Designing a minibinder against a TauD/TfdA family dioxygenase

The target is a TauD/TfdA dioxygenase family protein from Actinomycetes. Its site consists of β-strands and nearby loops.

Target sequence: MNPPAASILRAEVIPPYGGDTQWANTVAAYAGLSAPLRRLADGLRAVHRFAPPDGTTATEDYQRRVNRRPLLTEHPVVRVHPETGERALYVNPGFTSHIVDVSPHESRRLLGLFYDELVRPEYTVRFKWEPGSIAFWDNRATVHLAPSDLTGEHDRRLYRVTLVGDVPQGPDGRPSQALDGEPFDAA

Starting binder, 65 residues: MRRVRIEFDDTEYEAEAALLRPDGERALVLIFKKVPPIDRAQLRRLAERLQEALRDPGALDFRRR

Folding the sequences together gives this model.
């Protein structure tokens, strides 16, 4: 599975408060780790899970893909940016299940350490949406952090376009690998 | 935050570079405000133009004009 290279989002309807978007600079977060922890992270891989949409009706091909088992992909914990060569922490609280080849306890602690680094204020920016705003970001060097203060009573409409990305590669050049289910997004 | 101007489809857009690489030149997040309505095809072309421009740090920089 190849995640997007970049995303662009346009706000159409925005509530008066709540729903801010936050990004973290994952290149800075990687560089902010100590050298021993960067070396540890460089050798790690993690499983990410992609849950299918809520079962809204779609094309026949889309329905077949959605009705299969959730897509699991093994990714490097450190992703090398395909254009710049910079190393970035490639973990996401919304998608990362666990680090492979370590105990579940070790996985939770390591991910917690990486997440704590990602959310440091010096690596993040928070943006308050207004109607007519557009945000564009490089998915290969940022992580999009979901807001925790959305109000369910207010109308909020934004729409997104994503640009096709490459298969992530770690510092050793090993690409991401699909697990159980579709081997890659072409199917 | 650093401001940059971008020409696209004969329109000049002003953006804020909300996150930058350590070199101070390449943007990781660009924010545009008060953009007139654009359709999905225009939004995609804008994204593709921005992605291409970010490969060259000087391509988004109108400061030198």
């Amino acid at each position: 599975m190849n995640p997007p290279a970049a995303s662009i989002l346009r706000a159409e309807v925005i509530p008066p408060y709540g729903g801010d978007t936050q990004w973290a600079n994952t290149v800075a977060a990687y560089a902010g780790l100590s050298a021993p922890l960067r070396r540890l992270a460089d050798g790690l891989r993690a499983v990410h899970r992609f849950a299918p949409p809520d079962g809204t009706t779609a094309t026949e091909d889309y329905q077949r893909r959605v009705n299969r088992r959730p897509l699991l992909t093994e990714h490097p914990v450190v992703r090398v940016h395909p254009e710049t060569g910079e190393r970035a922490l490639y973990v996401n609280p919304g998608f990362t299940s666990h680090i492979v080849d370590v105990s579940p306890h070790e996985s939770r602690r390591l991910l917690g350490l990486f997440y704590d680094e990602l959310v440091r204020p010096e690596y993040t920016v928070r943006f308050k949406w207004e109607p007519g705003s557009i945000a564009f970001w490089d998915n290969r060097a940022t992580v999009h952090l979901a807001p925790s203060d959305l109000t369910g009573e207010h109308d909020r409409r934004l729409y997104r376009v994503t640009l096709v990305g490459d298969v992530p590669q770690g510092p050793d050049g090993r690409p991401s690998q699909a697990l159980d289910g579709e081997p890659f997004d072409a199917a | 935050m650093r401001r940059v101007r971008i020409e696209f489809d004969d329109t000049e857009y002003e953006a804020e570079a909300a996150l930058l690489r350590p070199d101070g030149e390449r943007a990781l997040v660009l924010i545009f405000k008060k953009v007139p309505p654009i359709d999905r095809a225009q939004l995609r072309r804008l994204a593709e133009r921005l992605q291409e421009a970010l490969r060259d740090p000087g391509a988004l920089d109108f400061r030198r004009r």

All structures and binding effects here are model predictions, so experiments might show something different.

Initially, the binder's third strand pairs with target I134, F136 and D138, while its helix lies across target I8, F136, V161 and L163. Mutations always refer to the binder. Each variant is compared with the baseline, the best design so far, and its mutations carry forward only where stated.

1. Binder L19 touches target W23, N25 and V125, binder F32 pairs with target I134, and binder L54 meets target F136. How does L19N/F32R/L54K affect complex formation? Result: It is predicted to be strongly disfavoured. No reliable bound arrangement emerges, plausibly because three hydrophobic contact residues turn polar at once.

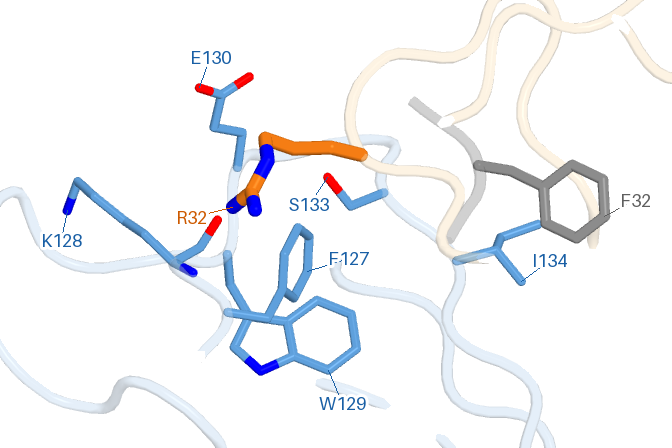
F32R overlaid on the baseline pose near target F127, E130 and I134, with the old side chain gray, the new one orange and target residues blue. Throughout, dashed lines are the polar contacts of just the one model drawn; a bond that most other predictions lack is treated as absent in the text.

2. Binder L50, in the helix, rests on target F136. True or false: the L50M variant binds less tightly than the baseline. Result: True, predicted binding is weaker. Methionine still reaches F136, so a compact, branched side chain may fit this ring better than a flexible one.

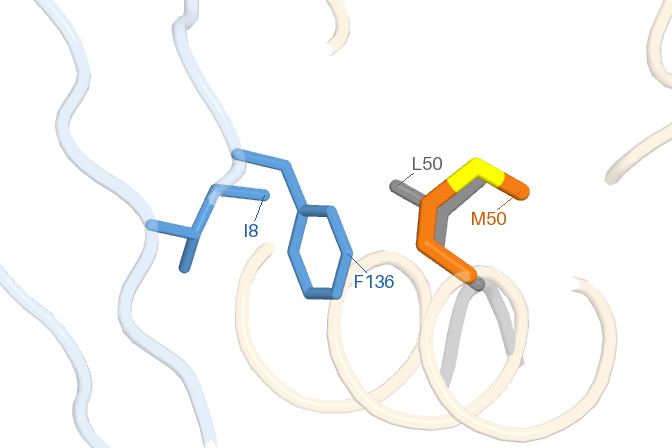
L50M beside target I8 and F136.

3. Binder strand residue L28 touches target N25, A141 and T142, while helix residue R40 grazes target V161. Would L28R/R40F strengthen the grip? Result: No, modelled binding stays roughly level. Arginine hydrogen-bonds to target N25 and forms a salt bridge with E86, and phenylalanine meets target Y159 and V161. Contacts lost elsewhere may offset these gains.

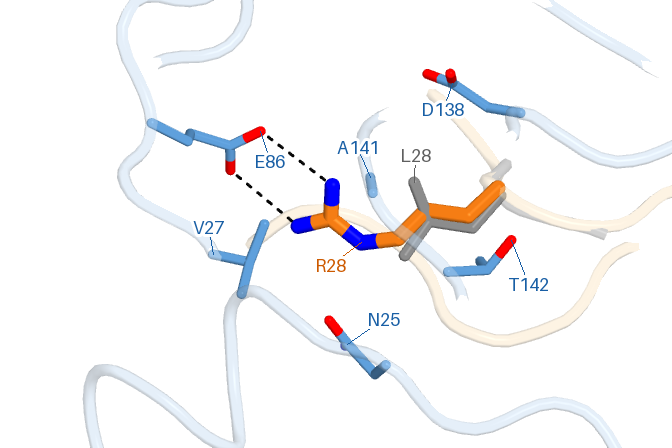
L28R among target N25, E86, A141 and T142.

4. Binder L19 and L28 both touch target N25, and binder loop residue P22 brushes target E86. Which way does L19G/P22L/L28G shift affinity? Result: Downward, by prediction. Positions 19 and 22 make no lasting contact, and position 28 keeps only its backbone bond to target D138. The glycines probably cost packing and add flexibility.

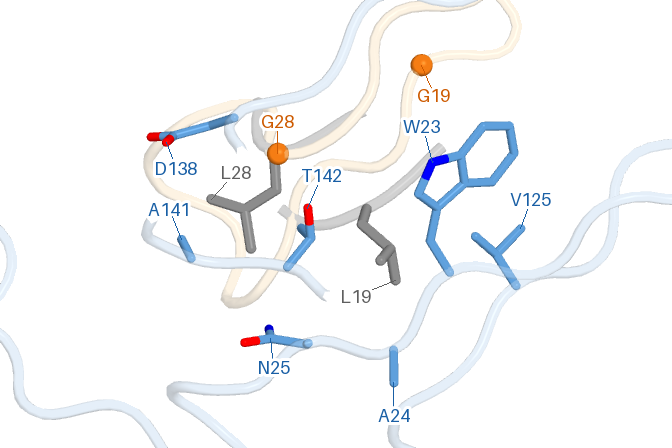
L28G and L19G near target W23, N25, V125 and D138.

5. Binder L30 pairs with and leans on target F136, while helix residue L43 sits among target I8, R10, I134, Y159 and V161. What does L30I/L43F do to complex formation? Result: It is predicted to be disfavoured. Phenylalanine adds target L9, but binder I30 and A47 lose their packing against F136. The larger ring may unsettle the helix, though either mutation could be responsible.

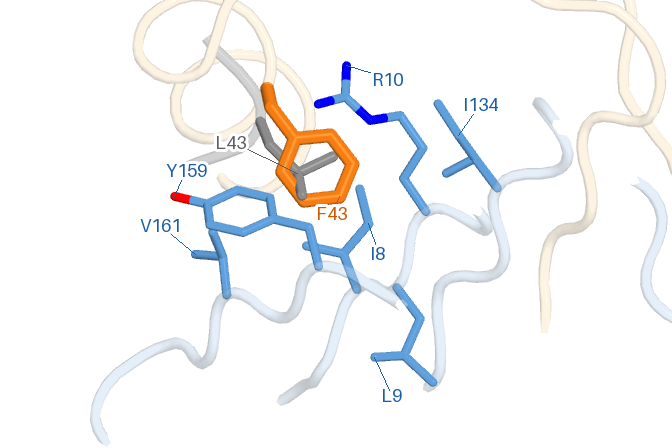
L43F among target I8, L9, I134 and Y159.

6. Binder L28 touches target N25, A141 and T142; in the helix, A47 faces target I8, F136 and L163, and L54 shares F136. True or false: L28M/A47R/L54F loosens binding. Result: True, and the predicted loss is large. All three new side chains find contacts, but binder V35 loses its hydrogen bonds to target R10 and G132. A bulky, charged arginine on a hydrophobic patch is a plausible cause, though it is not tested alone.

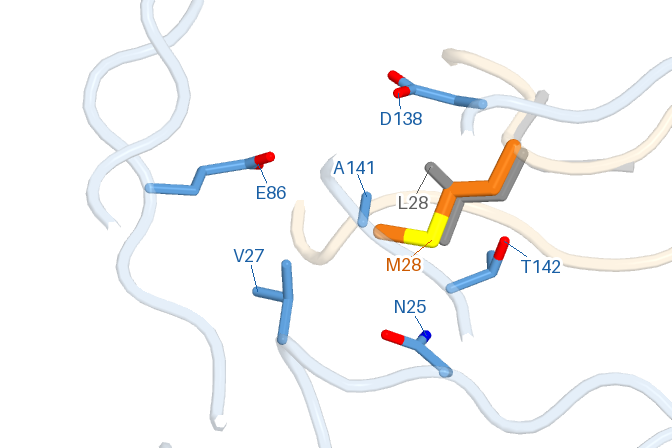
L28M near target N25, V27, A141 and T142.

7. Binder loop residue R26 grazes target T84, while binder E48 and L50 touch target L163 and F136, respectively. Would R26E/E48D/L50K tighten the hold? Result: No, the computed grip weakens. Positions 26 and 48 lack stable contacts, and binder V35 again loses its hydrogen bonds. Lysine still reaches F136, where its charge is probably unwelcome.

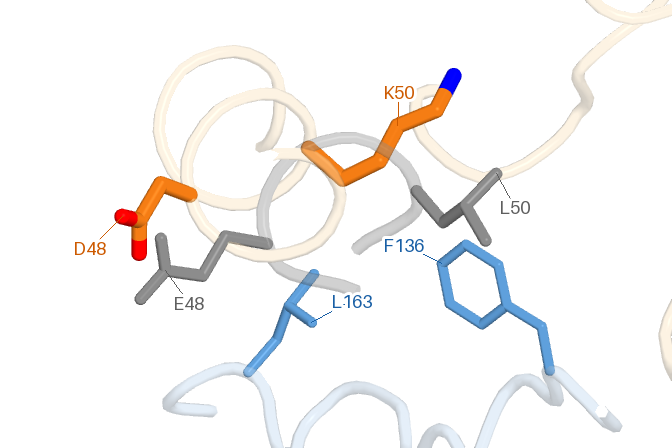
L50K and E48D near target F136 and L163, with the old binder overlaid on the new pose.

8. Binder strand residue I31 contacts target W23, F127 and A135, and binder E48 meets target L163. Where does I31T/E48Y move affinity? Result: In neither direction; predicted affinity is about unchanged. Tyrosine retains L163, while the smaller threonine keeps only F127. A new salt bridge from binder K33 to target E130 may compensate.

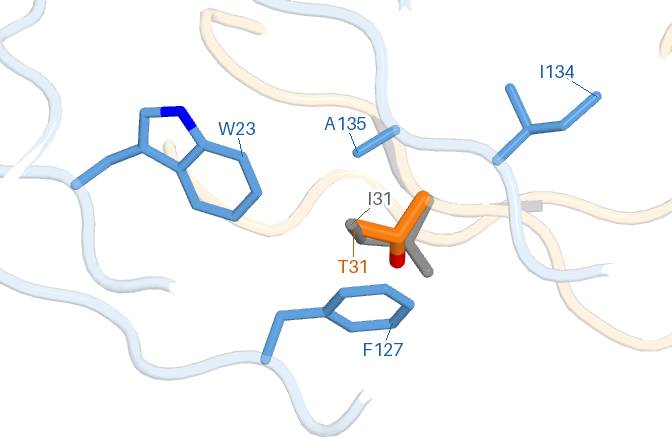
I31T beside target W23, F127 and A135.

9. Binder I31 lies against target W23, F127 and A135, and binder L50 against target F136. How does complex formation respond to I31L/L50I? Result: It is predicted to be favoured, and both mutations enter the baseline. Each position keeps its partners, while binder L19 gains target A24 and T124, and binder R40 gains target Y159. Altered branching may seat the binder better without sacrificing hydrophobicity.

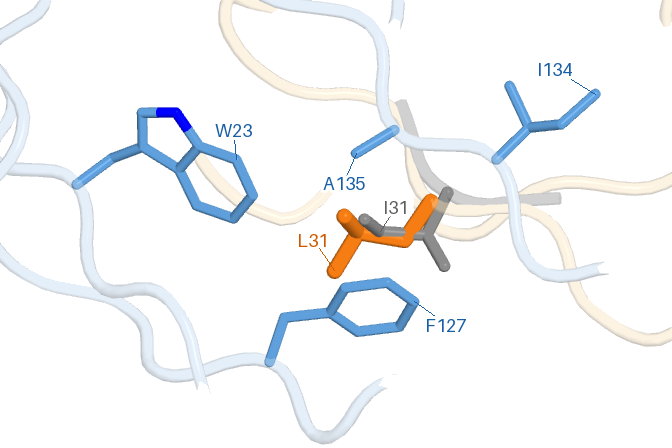
I31L beside target W23, F127 and A135.

10. Binder R40 now touches target Y159 and hydrogen-bonds to the backbone of target R160. True or false: R40E weakens binding. Result: False; predicted binding is roughly equal. Glutamate merely brushes target V161, suggesting that the arginine's contacts contribute little.

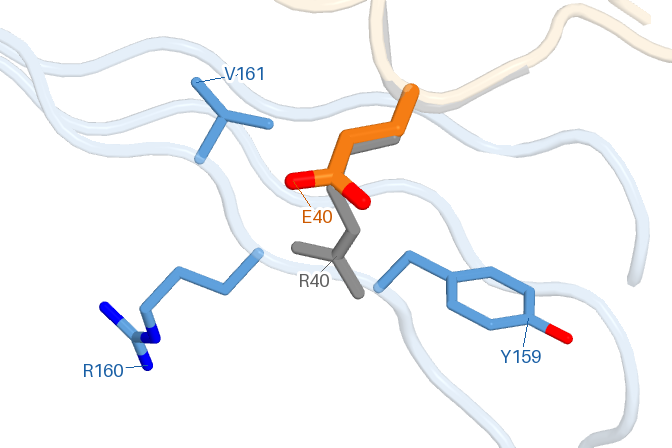
R40E near target Y159, R160 and V161.

11. Binder loop residue L19 covers target W23, A24, N25, T124 and V125, and strand residue V29 touches target W23. Would L19F/V29D strengthen the grip? Result: No, computed binding stays about where it was. Phenylalanine adds target Y123 and T142, while aspartate lies against target W137. The cost of placing a charge there may cancel the extra packing.

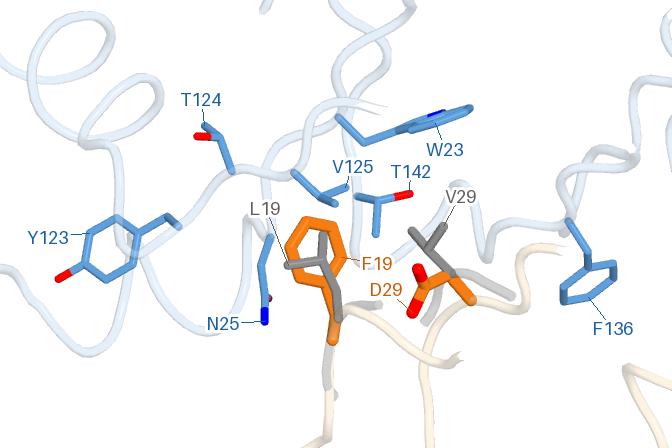
L19F and V29D with target W23, Y123, F136 and T142.

12. Binder L19 covers the patch around target W23, and binder L28 touches target N25, A141 and T142. Binder loop residue V35 contacts target R10, G132 and I134. Which way does L19F/L28A/V35G shift affinity? Result: Upward, by prediction, and all three carry forward. Phenylalanine again adds target Y123 and T142, alanine and glycine keep only backbone bonds, and binder R26 gains a salt bridge to target E83. Shrinking position 28 may give the ring room, although no mutation is isolated.

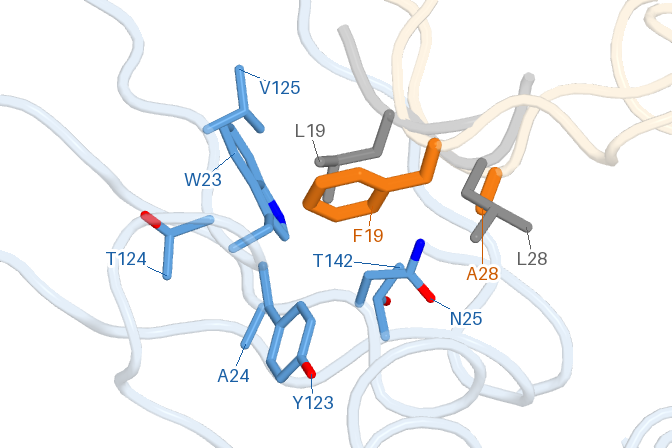
L19F and L28A near target W23, N25, Y123 and T142.

13. Binder F62 sits in a loop without lasting target contact. What does F62Y do to complex formation? Result: It is predicted to be favoured, so Y62 joins the baseline. Tyrosine makes no lasting contact either, and binder P36 loses a hydrogen bond to target R10. The contacts do not explain the gain.

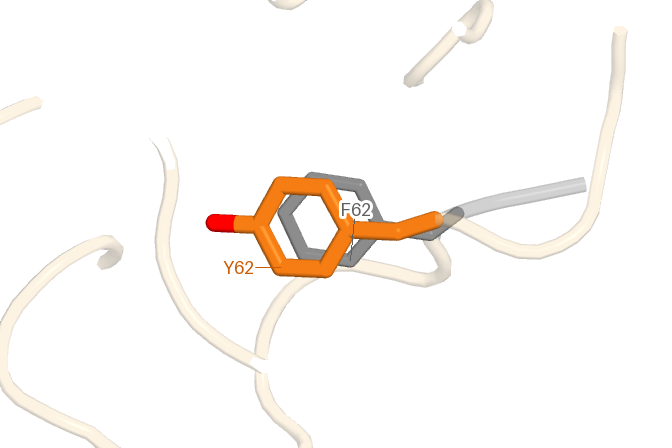
F62Y, with no target residue close enough to draw.

14. Binder A18 touches target V125, binder F19 fills the patch around target W23 and Y123, and binder R40 meets target Y159. True or false: A18F/F19W/R40D binds less tightly than the baseline. Result: True, far less tightly in the model. Tryptophan loses Y123, although aspartate forms a salt bridge with target R10. Since position 40 tolerates glutamate, crowding by two adjacent, enlarged side chains seems the likelier cause.

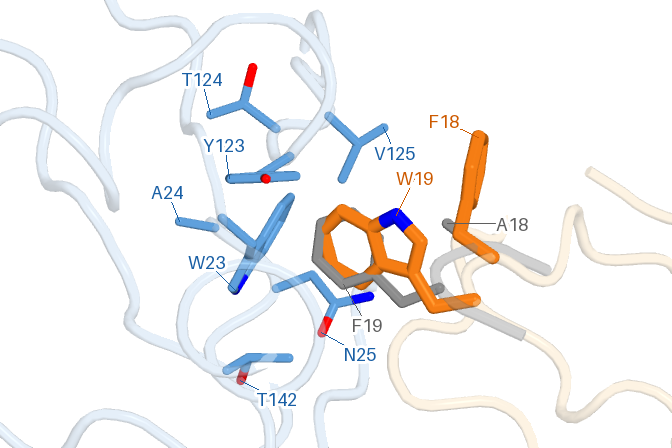
F19W and A18F near target W23, Y123 and V125.

15. Binder A28 pairs with target D138, while binder I50 and Q51 touch target F136 and L163, respectively. Would A28N/I50L/Q51A improve the hold? Result: No, predicted binding weakens. Asparagine adds packing against target D138 and A141, and leucine keeps F136, but alanine only skims the surface. Binder R21 and R26 lose salt bridges to target E86 and E83, which may outweigh the new contacts.

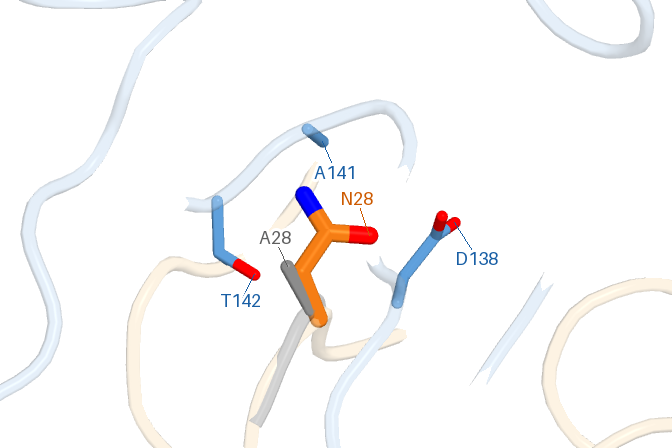
A28N beside target D138, A141 and T142.

16. In the binder's loops, R21 forms a salt bridge with target E86, and P36 grazes target R10 and I134. Binder R44 touches target V161 and hydrogen-bonds to the T162 backbone. Where does R21V/P36L/R44E move affinity? Result: Sharply downward, by prediction. Leucine settles against I134, but the salt bridge and hydrogen bond vanish, as does the pairing of binder G35 with target G132. Losing several polar anchors together probably explains the drop.

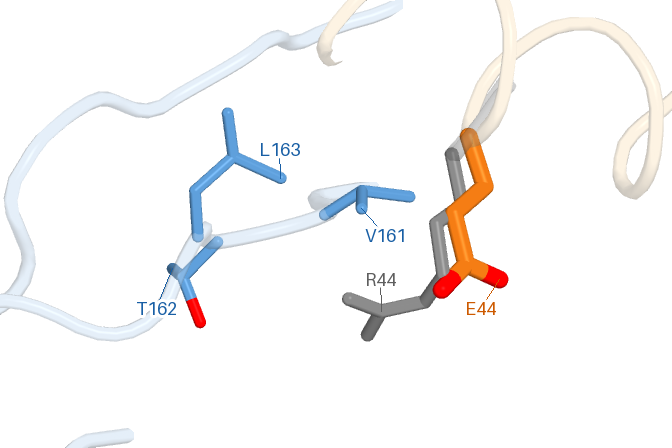
R44E near target V161, T162 and L163.

The best design is variant 13, which carries L19F/L28A/I31L/V35G/L50I/F62Y. It is predicted to bind far better than the start, with a confidently modelled interface.

Final sequence: MRRVRIEFDDTEYEAEAAFLRPDGERAAVLLFKKGPPIDRAQLRRLAERIQEALRDPGALDYRRR

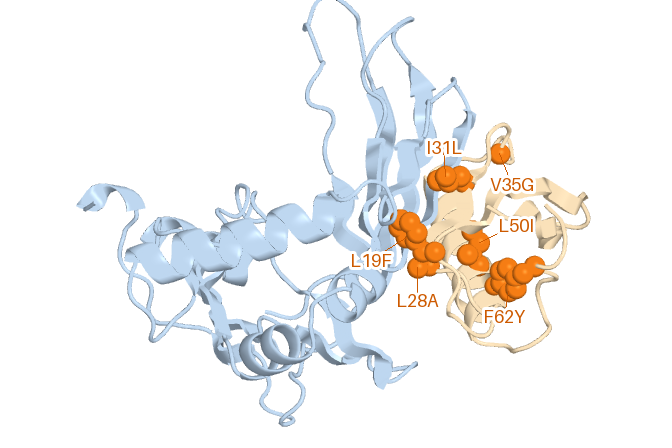
The final complex, with the target pale blue, the binder pale orange and side chains that differ from the start as orange spheres.

The predictions favour a binder whose backbone at positions 28, 30, 32 and 35 pairs with target D138, F136, I134 and G132. Around this pairing, they favour phenylalanine at 19 on the target W23 patch, accompanied by small residues at 28 and 35. They also favour leucine at 31 against target F127 together with isoleucine at 50 against target F136. The binder helix retains L43, a small A47 and L54 on its hydrophobic face, while binder R21, R26 and R44 supply polar links to target E86, E83 and T162. Tyrosine at 62 helps for no evident reason, and position 40 appears tolerant.

The predictions argue against methionine at 50. With less certainty, because the mutations come in groups, they also discourage charges at 47, 50 or 54, glycine or asparagine at 19, bulky rings at both 18 and 19, and removing the arginines at 21 and 44.